# Reading a minibinder interface, mutation by mutation

The target is L-ornithine N(alpha)-acyltransferase from Alphaproteobacteria: MSAVADTVRSTSRTRSDGNALSQDTGSRFLSRGVPAKIAHFAKRFDPNAPVLGRIGSLEVRLARSPLEVKAAQQLRYHVFYEEMSAQPSRVQQLTRRDKDGFDRYCDHLLVIDQARGGSISERIVGTYRLMRDTGARLAGGFYTAHEFDIGPMLARHVGRRFLELGRSCVLEDYRGKRTVELLWQGIWAYVIRHDIDVLFGCASIEGTEPGKIADSLAFLRDVASAPSEWRVRAHVDRGTFADETMQPTDPKRALAGLPPLLKGYLRLGGCIGEGAVVDKQFGTTDVLVVLPRERINPRYVNHYGTDAGRFAA

The starting design is a 67-residue minibinder: SREELVREIEEILAEVGDEKLRRAFERYKAELEALRGEPEALEVKMRYLRPRVEELKRELERRRARA

Here is the predicted structure of the unmutated complex.
């Protein structure tokens, strides 16, 4: 099972946080002498970040240090570029890290196998990248804004707390039901801790060919289209849009062919934005998933809510 | 400002020939107008729209240079 994650095309040598103080975010307590970005980095890691879930020898928690973020980036490189044959830039090949400018504004959820030997970096077997509104504001926006026109959705829901999820990956030997359940336990603990109202992010479907994309999009349109209040569209110059009259050739095959992560979102009550964006580097097609907390199937709230509440408190 | 961004969108509309892009930019104008009187929502909309407008302006300039 492939842990196909949201893709960021940025291997760019974006200007680091060495910029002048012109990037002030308006923090009252940081307005004198310390730019908001510097204050953000100074408080970014809790070296005692709590465990957010356990299943067997596996634990899930946030990264506690920059070294653990580096380990997550190396894991992403291994999975995306070595296992899945995505095309790395020359800088990525030399550093062996899947790194972009959003990483510094995110929390990084880690799955750690305590039964593995070696350093903590060698025991990290899965990761998920989490960005809240506050991080997005410092980063210049959410990552998905590159592919999807999310501004109208965000404006329609001013005051709600959004969480962008992306860059999920899991080592091949760990791709199973336990790891998926553990990641969701960690995500739910995080959601409760930060009072998140809406989860969203890109999900990747394998393939770039027009016929397959159109069939998959038609199926998703029929079963999971976002209602008008949650509508989001792929940017018109980047997106591929299903013909409104097209019917999926075989709905059962279309459902079976969806990646497990996307099926999981749909099962929880997630809905799909309009259109998709082809990612030629990864050989995938991205759709946007939106999961408002109030749409979550109560069946799953009871399953995760009890455990997540214990860890979040 | 909203007025400034509307003017930039109108400049793009004067040059764009692609009907899909034209409809998208007309929608952007309508969305900005619909948010008059809602300053918090307008600020969010503009935060995401302004970089997009700048990106598309650069892309149109590149296409002109190649033609």
């Amino acid at each position: 099972m492939s842990a196909v994650a949201d893709t960021v095309r940025s291997t760019s040598r974006t200007r680091s946080d060495g910029n002048a103080l012109s990037q002030d975010t308006g923090s009252r307590f940081l307005s004198r002498g310390v730019p908001a970005k510097i204050a953000h980095f100074a408080k970014r890691f809790d070296p005692n970040a709590p465990v957010l879930g356990r299943i067997g020898s596996l634990e899930v928690r946030l990264a506690r240090s920059p070294l653990e973020v580096k380990a997550a980036q190396q894991l992403r490189y291994h999975v995306f570029y070595e296992e899945m044959s995505a095309q790395p830039s020359r800088v990525q090949q030399l550093t062996r890290r899947d790194k972009d400018g959003f990483d510094r504004y995110c929390d990084h959820l880690l799955v750690i196998d305590q039964a593995r030997g070696g350093s903590i970096s060698e025991r990290i077997v899965g990761t998920y990248r989490l960005m809240r509104d506050t991080g997005a504001r410092l980063a210049g926006g959410f990552y998905t804004a590159h592919e999807f026109d999310i501004g109208p959705m965000l404006a329609r829901h001013v005051g709600r707390r959004f969480l962008e999820l992306g860059r999920s990956c899991v080592l091949e030997d760990y791709r199973g039901k336990r790891t998926v359940e553990l990641l969701w336990q960690g995500i739910w603990a995080y959601v409760i801790r930060h009072d998140i109202d809406v989860l969203f992010g890109c999900a990747s479907i394998e393939g770039t060919e027009p016929g397959k994309i159109a069939d998959s999009l038609a199926f998703l349109r029929d079963v999971a289209s976002a209602p008008s209040e949650w509508r989001v569209r792929a940017h018109v110059d980047r997106g591929t849009f299903a013909d409104e009259t097209m019917q999926p050739t075989d709905p059962k095959r279309a459902l079976a062919g969806l990646p497990p992560l996307l099926k999981g979102y749909l099962r929880l009550g997630g809905c799909i934005g309009e259109g998709a964006v082809v990612d030629k580097q990864f050989g995938t097609t991205d759709v946007l998933v939106v999961l408002p907390r109030e749409r979550i199937n109560p069946r799953y709230v009871n399953h995760y809510g009890t455990d997540a509440g214990r860890f979040a408190a | 400002s909203r007025e400034e961004l509307v003017r930039e969108i109108e400049e793009i509309l004067a040059e764009v020939g692609d009907e899909k892009l034209r409809r998208a930019f007309e929608r952007y104008k309508a969305e900005l107008e619909a948010l008059r009187g809602e300053p918090e929502a307008l600020e969010v909309k503009m935060r995401y729209l302004r970089p997009r407008v700048e990106e598309l302006k650069r892309e149109l300039e590149r296409r002109r240079a190649r033609a």

At the site, the binder's third helix lies against a largely nonpolar target patch that includes Gly141, Ala145, Ile150, Leu154 and Ala155. Its second and third helices also meet a more polar target loop, from Arg233 to Arg238.

Nothing here is measured: all structures and binding effects are a model's predictions. Each round mutates the incumbent, the best design so far, and only improvements carry forward.

## Round 1: E40V

Q: If we introduce E40V, should we expect the binder to improve?

A: No, expect a large decline. In helix 3, valine touches target Val158 just as Glu40 does, while binder Lys20 loses its contact with target Val236. Pairing two valines looks reasonable, and the local contacts do not explain the drop.

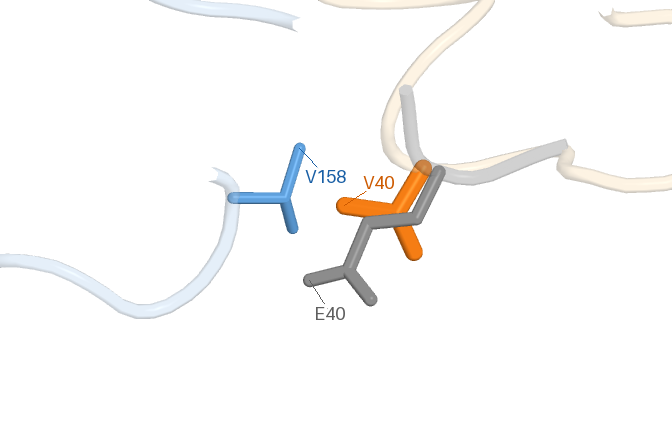
E40V beside target Val158, with the old side chain gray, the new one orange and the target blue. In every panel, a dashed line is a polar contact in that particular model; a bond that most other predictions lack is treated as absent in the text.

## Round 2: E54R

Q: Compared with the incumbent, does the E54R version bind better?

A: No, predicted binding declines. Neither side chain keeps hold of the target from this helix 3 position. The charge reversal may instead upset electrostatics within the binder.

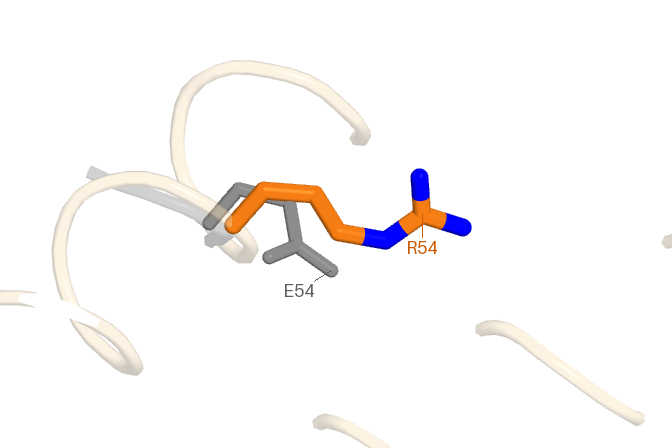
E54R, with no target residue near enough to draw.

## Round 3: K20E

Q: Would K20E hurt how this binder sticks to the target?

A: Yes, it is predicted to hurt badly. Lys20, in helix 2, rests against target Val236; with glutamate, the binder cannot be placed reliably. A shorter, negative side chain may pack less well and repel target Asp237.

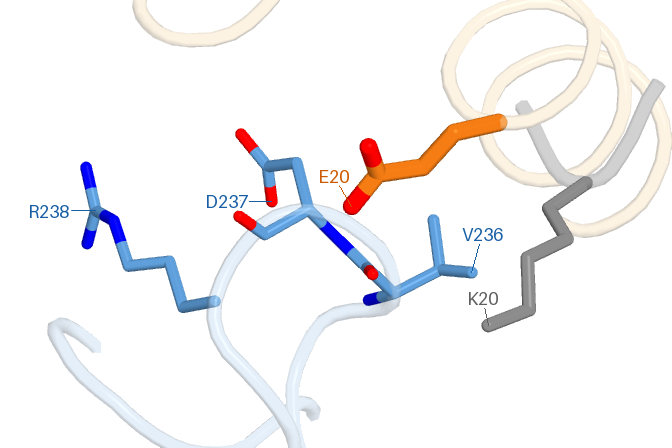
K20E overlaid on the incumbent's pose, with target Val236, Asp237 and Arg238.

## Round 4: Y28K

Q: Should we expect Y28K to leave binding intact, or change it?

A: Expect a change, much for the worse. Tyr28 in helix 2 only grazes target Asp149 and His235, yet the lysine variant has no dependable pose. The ring may give structural support that a flexible, charged chain cannot.

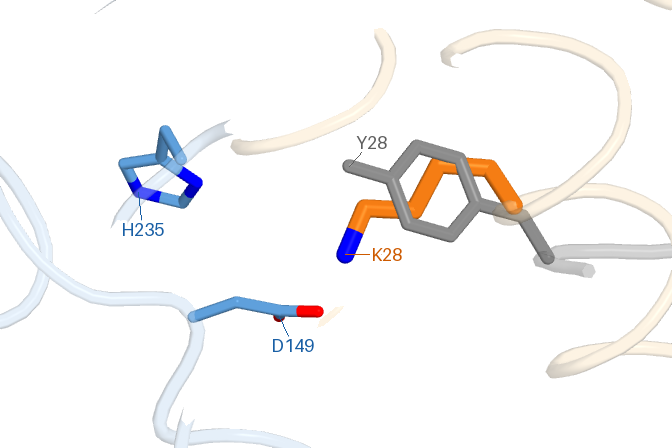
Y28K overlaid on the incumbent's pose, with target Asp149 and His235.

## Round 5: L21I

Q: If we make L21I, should we expect an improvement?

A: No, expect a decline. Both side chains brush target Val236 and Asp237 from helix 2, but binder Lys20 loses its packing against Val236. Isoleucine branches closer to the backbone, which may nudge its neighbour out of place.

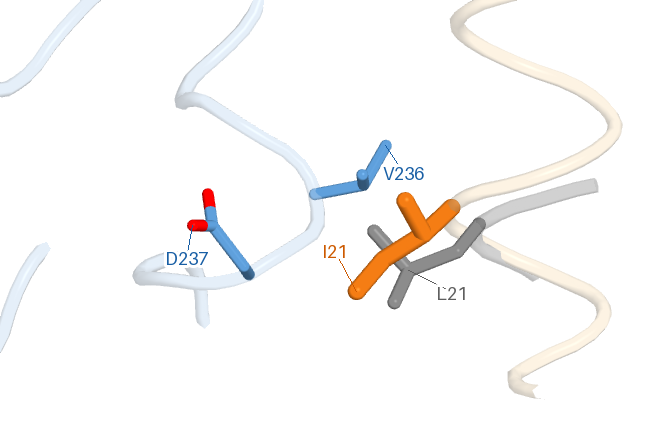
L21I beside target Val236 and Asp237.

## Round 6: R23E, R47F and E59R

Q: Against the incumbent, does the version with R23E, R47F and E59R bind better?

A: Yes, predicted binding improves, and all three mutations enter the new incumbent. In helix 3, Arg47 sits near another positive residue, target Arg137. Phenylalanine removes that pairing and packs against target Leu30, Arg137, Gly140 and Gly141; glycines leave backbone exposed for a flat ring to cover.

Further along the helix, Glu59 has no lasting partner, whereas Arg59 forms a salt bridge with target Asp237. Position 23 in helix 2 makes no steady contact either way. The two new interactions plausibly help, but no mutation is tested alone.

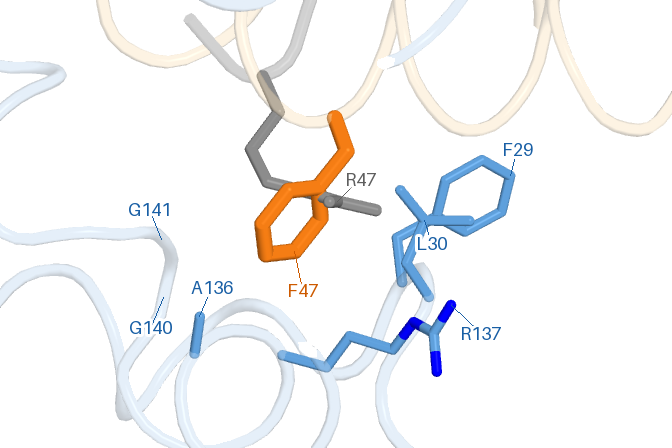
R47F among target Phe29, Leu30, Arg137, Gly140 and Gly141.

## Round 7: K20E

Q: Would K20E hurt binding in this new incumbent?

A: Yes, a heavy loss is predicted again. Lys20 now only skims target Val236, yet glutamate still leaves the binder's placement uncertain. That suggests charge matters more here than packing.

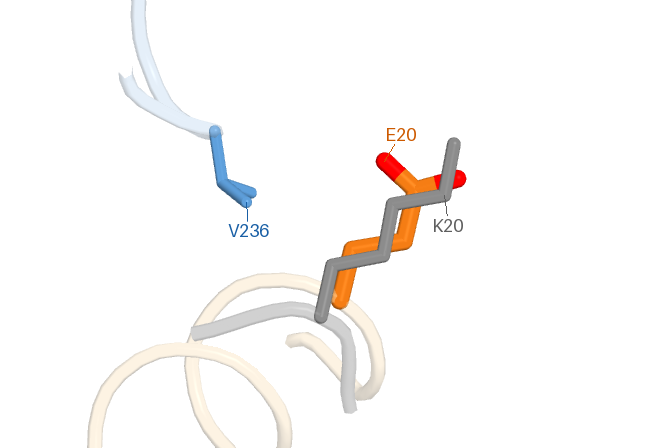
K20E near target Val236.

## Round 8: K20Y, K45E and Y48F

Q: Should K20Y, K45E and Y48F together leave binding intact, or change it?

A: They are predicted to change it, greatly for the worse. Tyr20 grazes target Val236 as lysine does, and Glu45 in helix 3 keeps Lys45's contact with target Pro152.

Binder Tyr48 nestles against target Gly141, Ala145, Ile150, Gly151 and Leu154 and hydrogen-bonds to the backbone of Phe142. Phenylalanine keeps most of that packing and adds contacts with target Phe29 and Phe142, but lacks the hydroxyl for the bond. The pose also shifts. The missing bond is a plausible cause, though any of the three mutations could contribute.

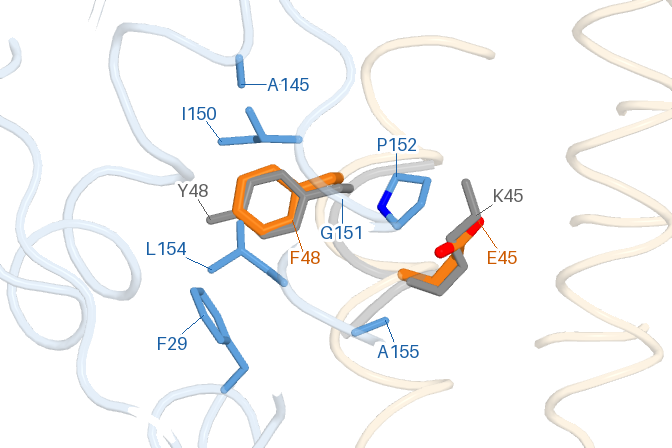
Y48F and K45E with target Phe29, Ala145, Ile150, Pro152 and Leu154.

## Round 9: R52M

Q: If we introduce R52M, should the binder improve?

A: No, expect a steep decline. Arg52 in helix 3 lies against target His235 and forms a salt bridge with Asp237. The methionine variant has no trustworthy pose, probably because a long nonpolar chain cannot replace that polar link.

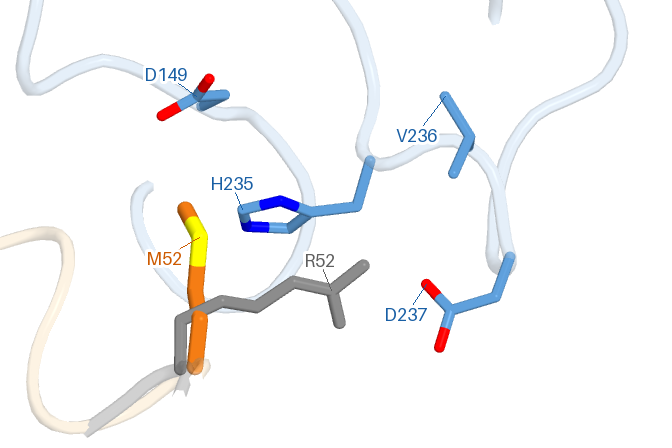
R52M overlaid on the incumbent's pose, with target Asp149, His235, Val236 and Asp237.

## Round 10: V44L

Q: Does the V44L version improve on the incumbent's binding?

A: No, predicted binding falls sharply. Val44 in helix 3 fits against target Leu154 and Ala155, and with leucine no reliable complex emerges. Both are hydrophobic, so the likely problem is size or shape in a tight space.

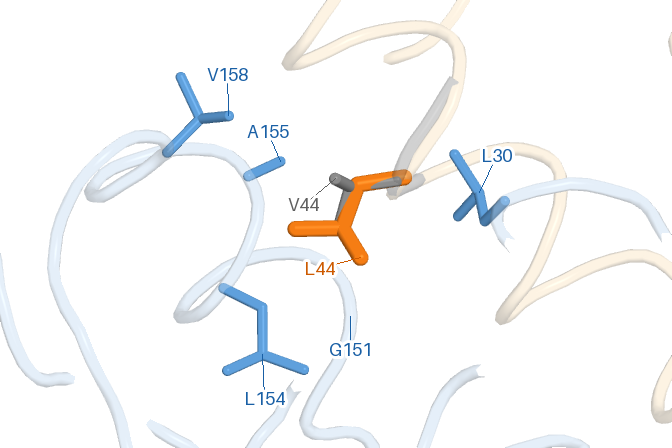
V44L overlaid on the incumbent's pose, with target Leu30, Leu154, Ala155 and Val158.

## Round 11: E43Y, V44M and R58Q

Q: Would E43Y, V44M and R58Q, all in helix 3, hurt the binder's hold?

A: Yes, they are predicted to hurt severely. In the incumbent, Glu43 touches target Phe29, Val44 meets target Leu154 and Ala155, and Arg58 has no steady partner. The variant cannot be positioned with confidence. Crowding at position 44 would fit the leucine result, but the three effects cannot be separated.

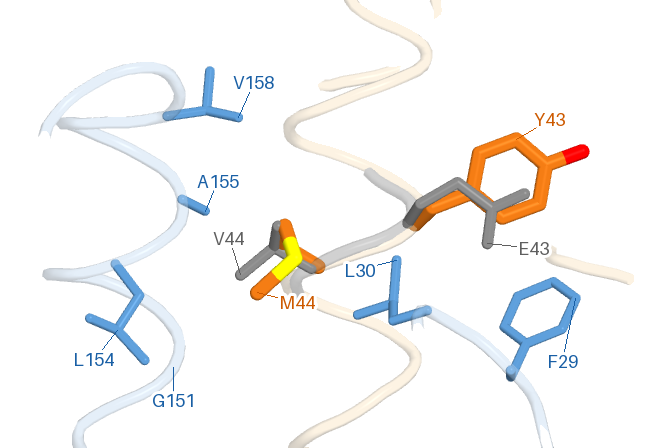
V44M and E43Y overlaid on the incumbent's pose, with target Phe29, Leu30, Leu154 and Ala155.

## Round 12: R52E

Q: Should we expect R52E to preserve binding, or alter it?

A: Expect it to become much worse. Arginine's contacts with target His235 and Asp237 give way to an uncertain pose. Glutamate would face Asp237 with a like charge, presumably turning attraction into repulsion.

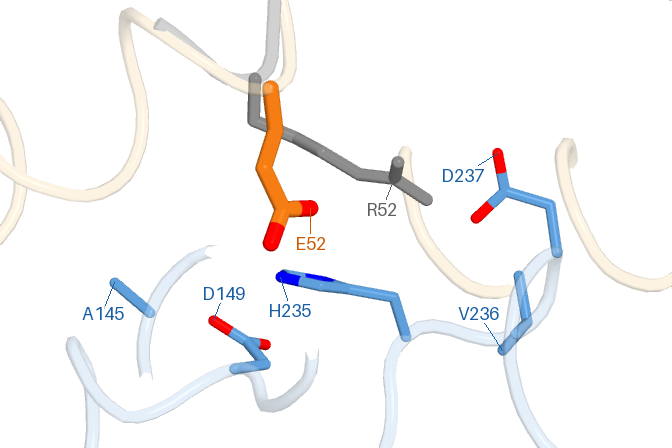
R52E overlaid on the incumbent's pose, with target Asp149, His235 and Asp237.

## Round 13: R52Y

Q: If we try R52Y, should we expect a better binder?

A: No, expect a decline. Tyrosine packs against target His235 and Asp237, replacing the salt bridge with a hydrogen bond to Asp237. Binder Leu21 loses its contact with that aspartate, and binder Arg59 comes near the like charge of target Arg238. Retaining a polar link may explain why tyrosine costs less than methionine or glutamate.

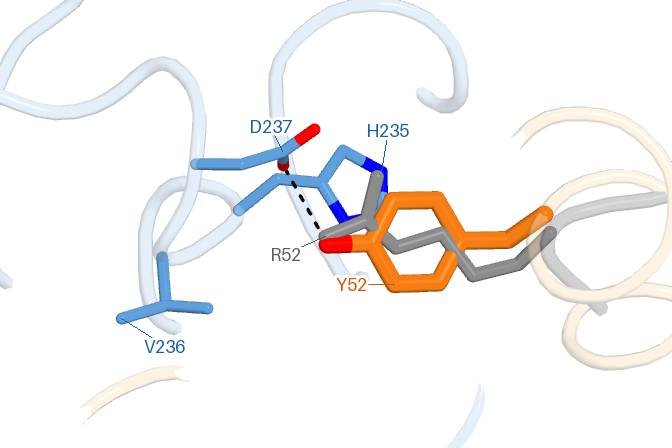
R52Y beside target His235, Val236 and Asp237.

## Round 14: E43F

Q: Compared with the incumbent, is binding stronger with E43F?

A: No, modelled binding is far weaker. Glu43 leans on target Phe29, but the phenylalanine variant finds no convincing pose. Both variants with a ring here fare badly, so bulk or the lost negative charge may be responsible.

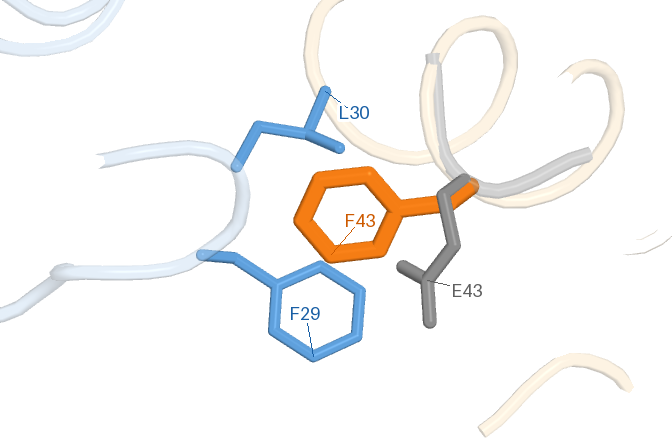
E43F overlaid on the incumbent's pose, with target Phe29 and Leu30.

## Round 15: L56M

Q: Would L56M hurt how the binder sticks?

A: No, it is actually predicted to help, and it joins the incumbent. Leu56 in helix 3 just reaches target Asp237, while methionine makes no lasting target contact. Binder Lys45 also loosens from target Pro152. These changes do not explain the gain.

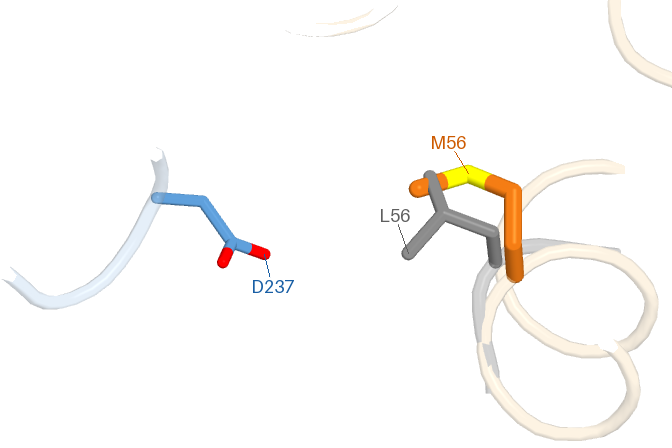
L56M near target Asp237.

## Round 16: K45F

Q: Should we expect K45F to leave binding intact, or change it?

A: Expect a change for the better, so K45F is kept. Lys45 only brushes target Asp149, Gly151, Pro152 and Ala155, whereas phenylalanine settles against Pro152. Aromatic rings pair well with proline, which may account for the gain.

Elsewhere, binder Tyr28 gains packing and a hydrogen bond with target Asp149, and binder Ala41 reaches target Val158, though binder Phe47 loses its contact with target Arg137.

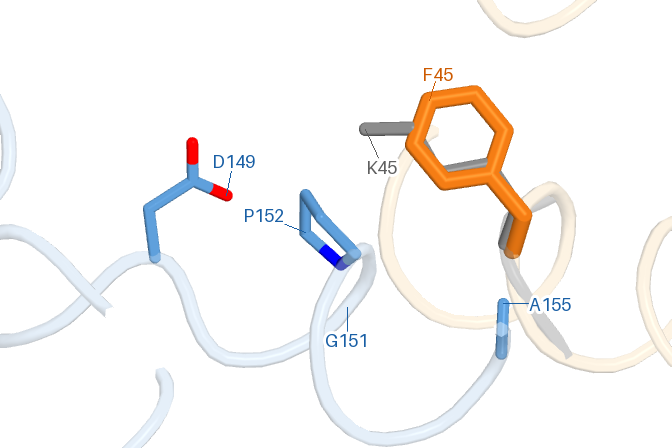
K45F with target Asp149, Gly151, Pro152 and Ala155.

## The final design

The best design carries R23E, K45F, R47F, L56M and E59R: SREELVREIEEILAEVGDEKLREAFERYKAELEALRGEPEALEVFMFYLRPRVEEMKRRLERRRARA

It is predicted to be far better than the start, and its interface is modelled with confidence.

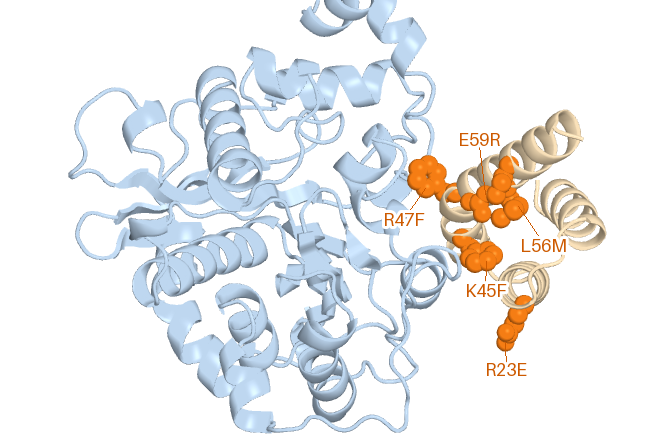
The final complex, with the target pale blue, the binder pale orange and the mutated side chains as orange spheres.

## What this target wants

Over the nonpolar patch, the predictions favor aromatic rings around small side chains on binder helix 3. Phe45 covers target Pro152, Phe47 covers target Gly140 and Gly141, and Tyr48 combines broad packing with a hydrogen bond to target Phe142, although positions 47 and 48 are never varied alone. The compact Ala41 and Val44 fit around target Ala155.

At the polar loop, they favor positive binder residues: Arg52 and Arg59 pairing with target Asp237, and Lys20 beside target Val236. Helix 2 also does best keeping Leu21 against this loop and Tyr28 against target Asp149.

The predictions argue against glutamate at binder positions 20 and 52, losing the polar link from 52, enlarging Val44, or assuming that a hydrophobic side chain will help at 40 or 43 simply because its target neighbour is hydrophobic.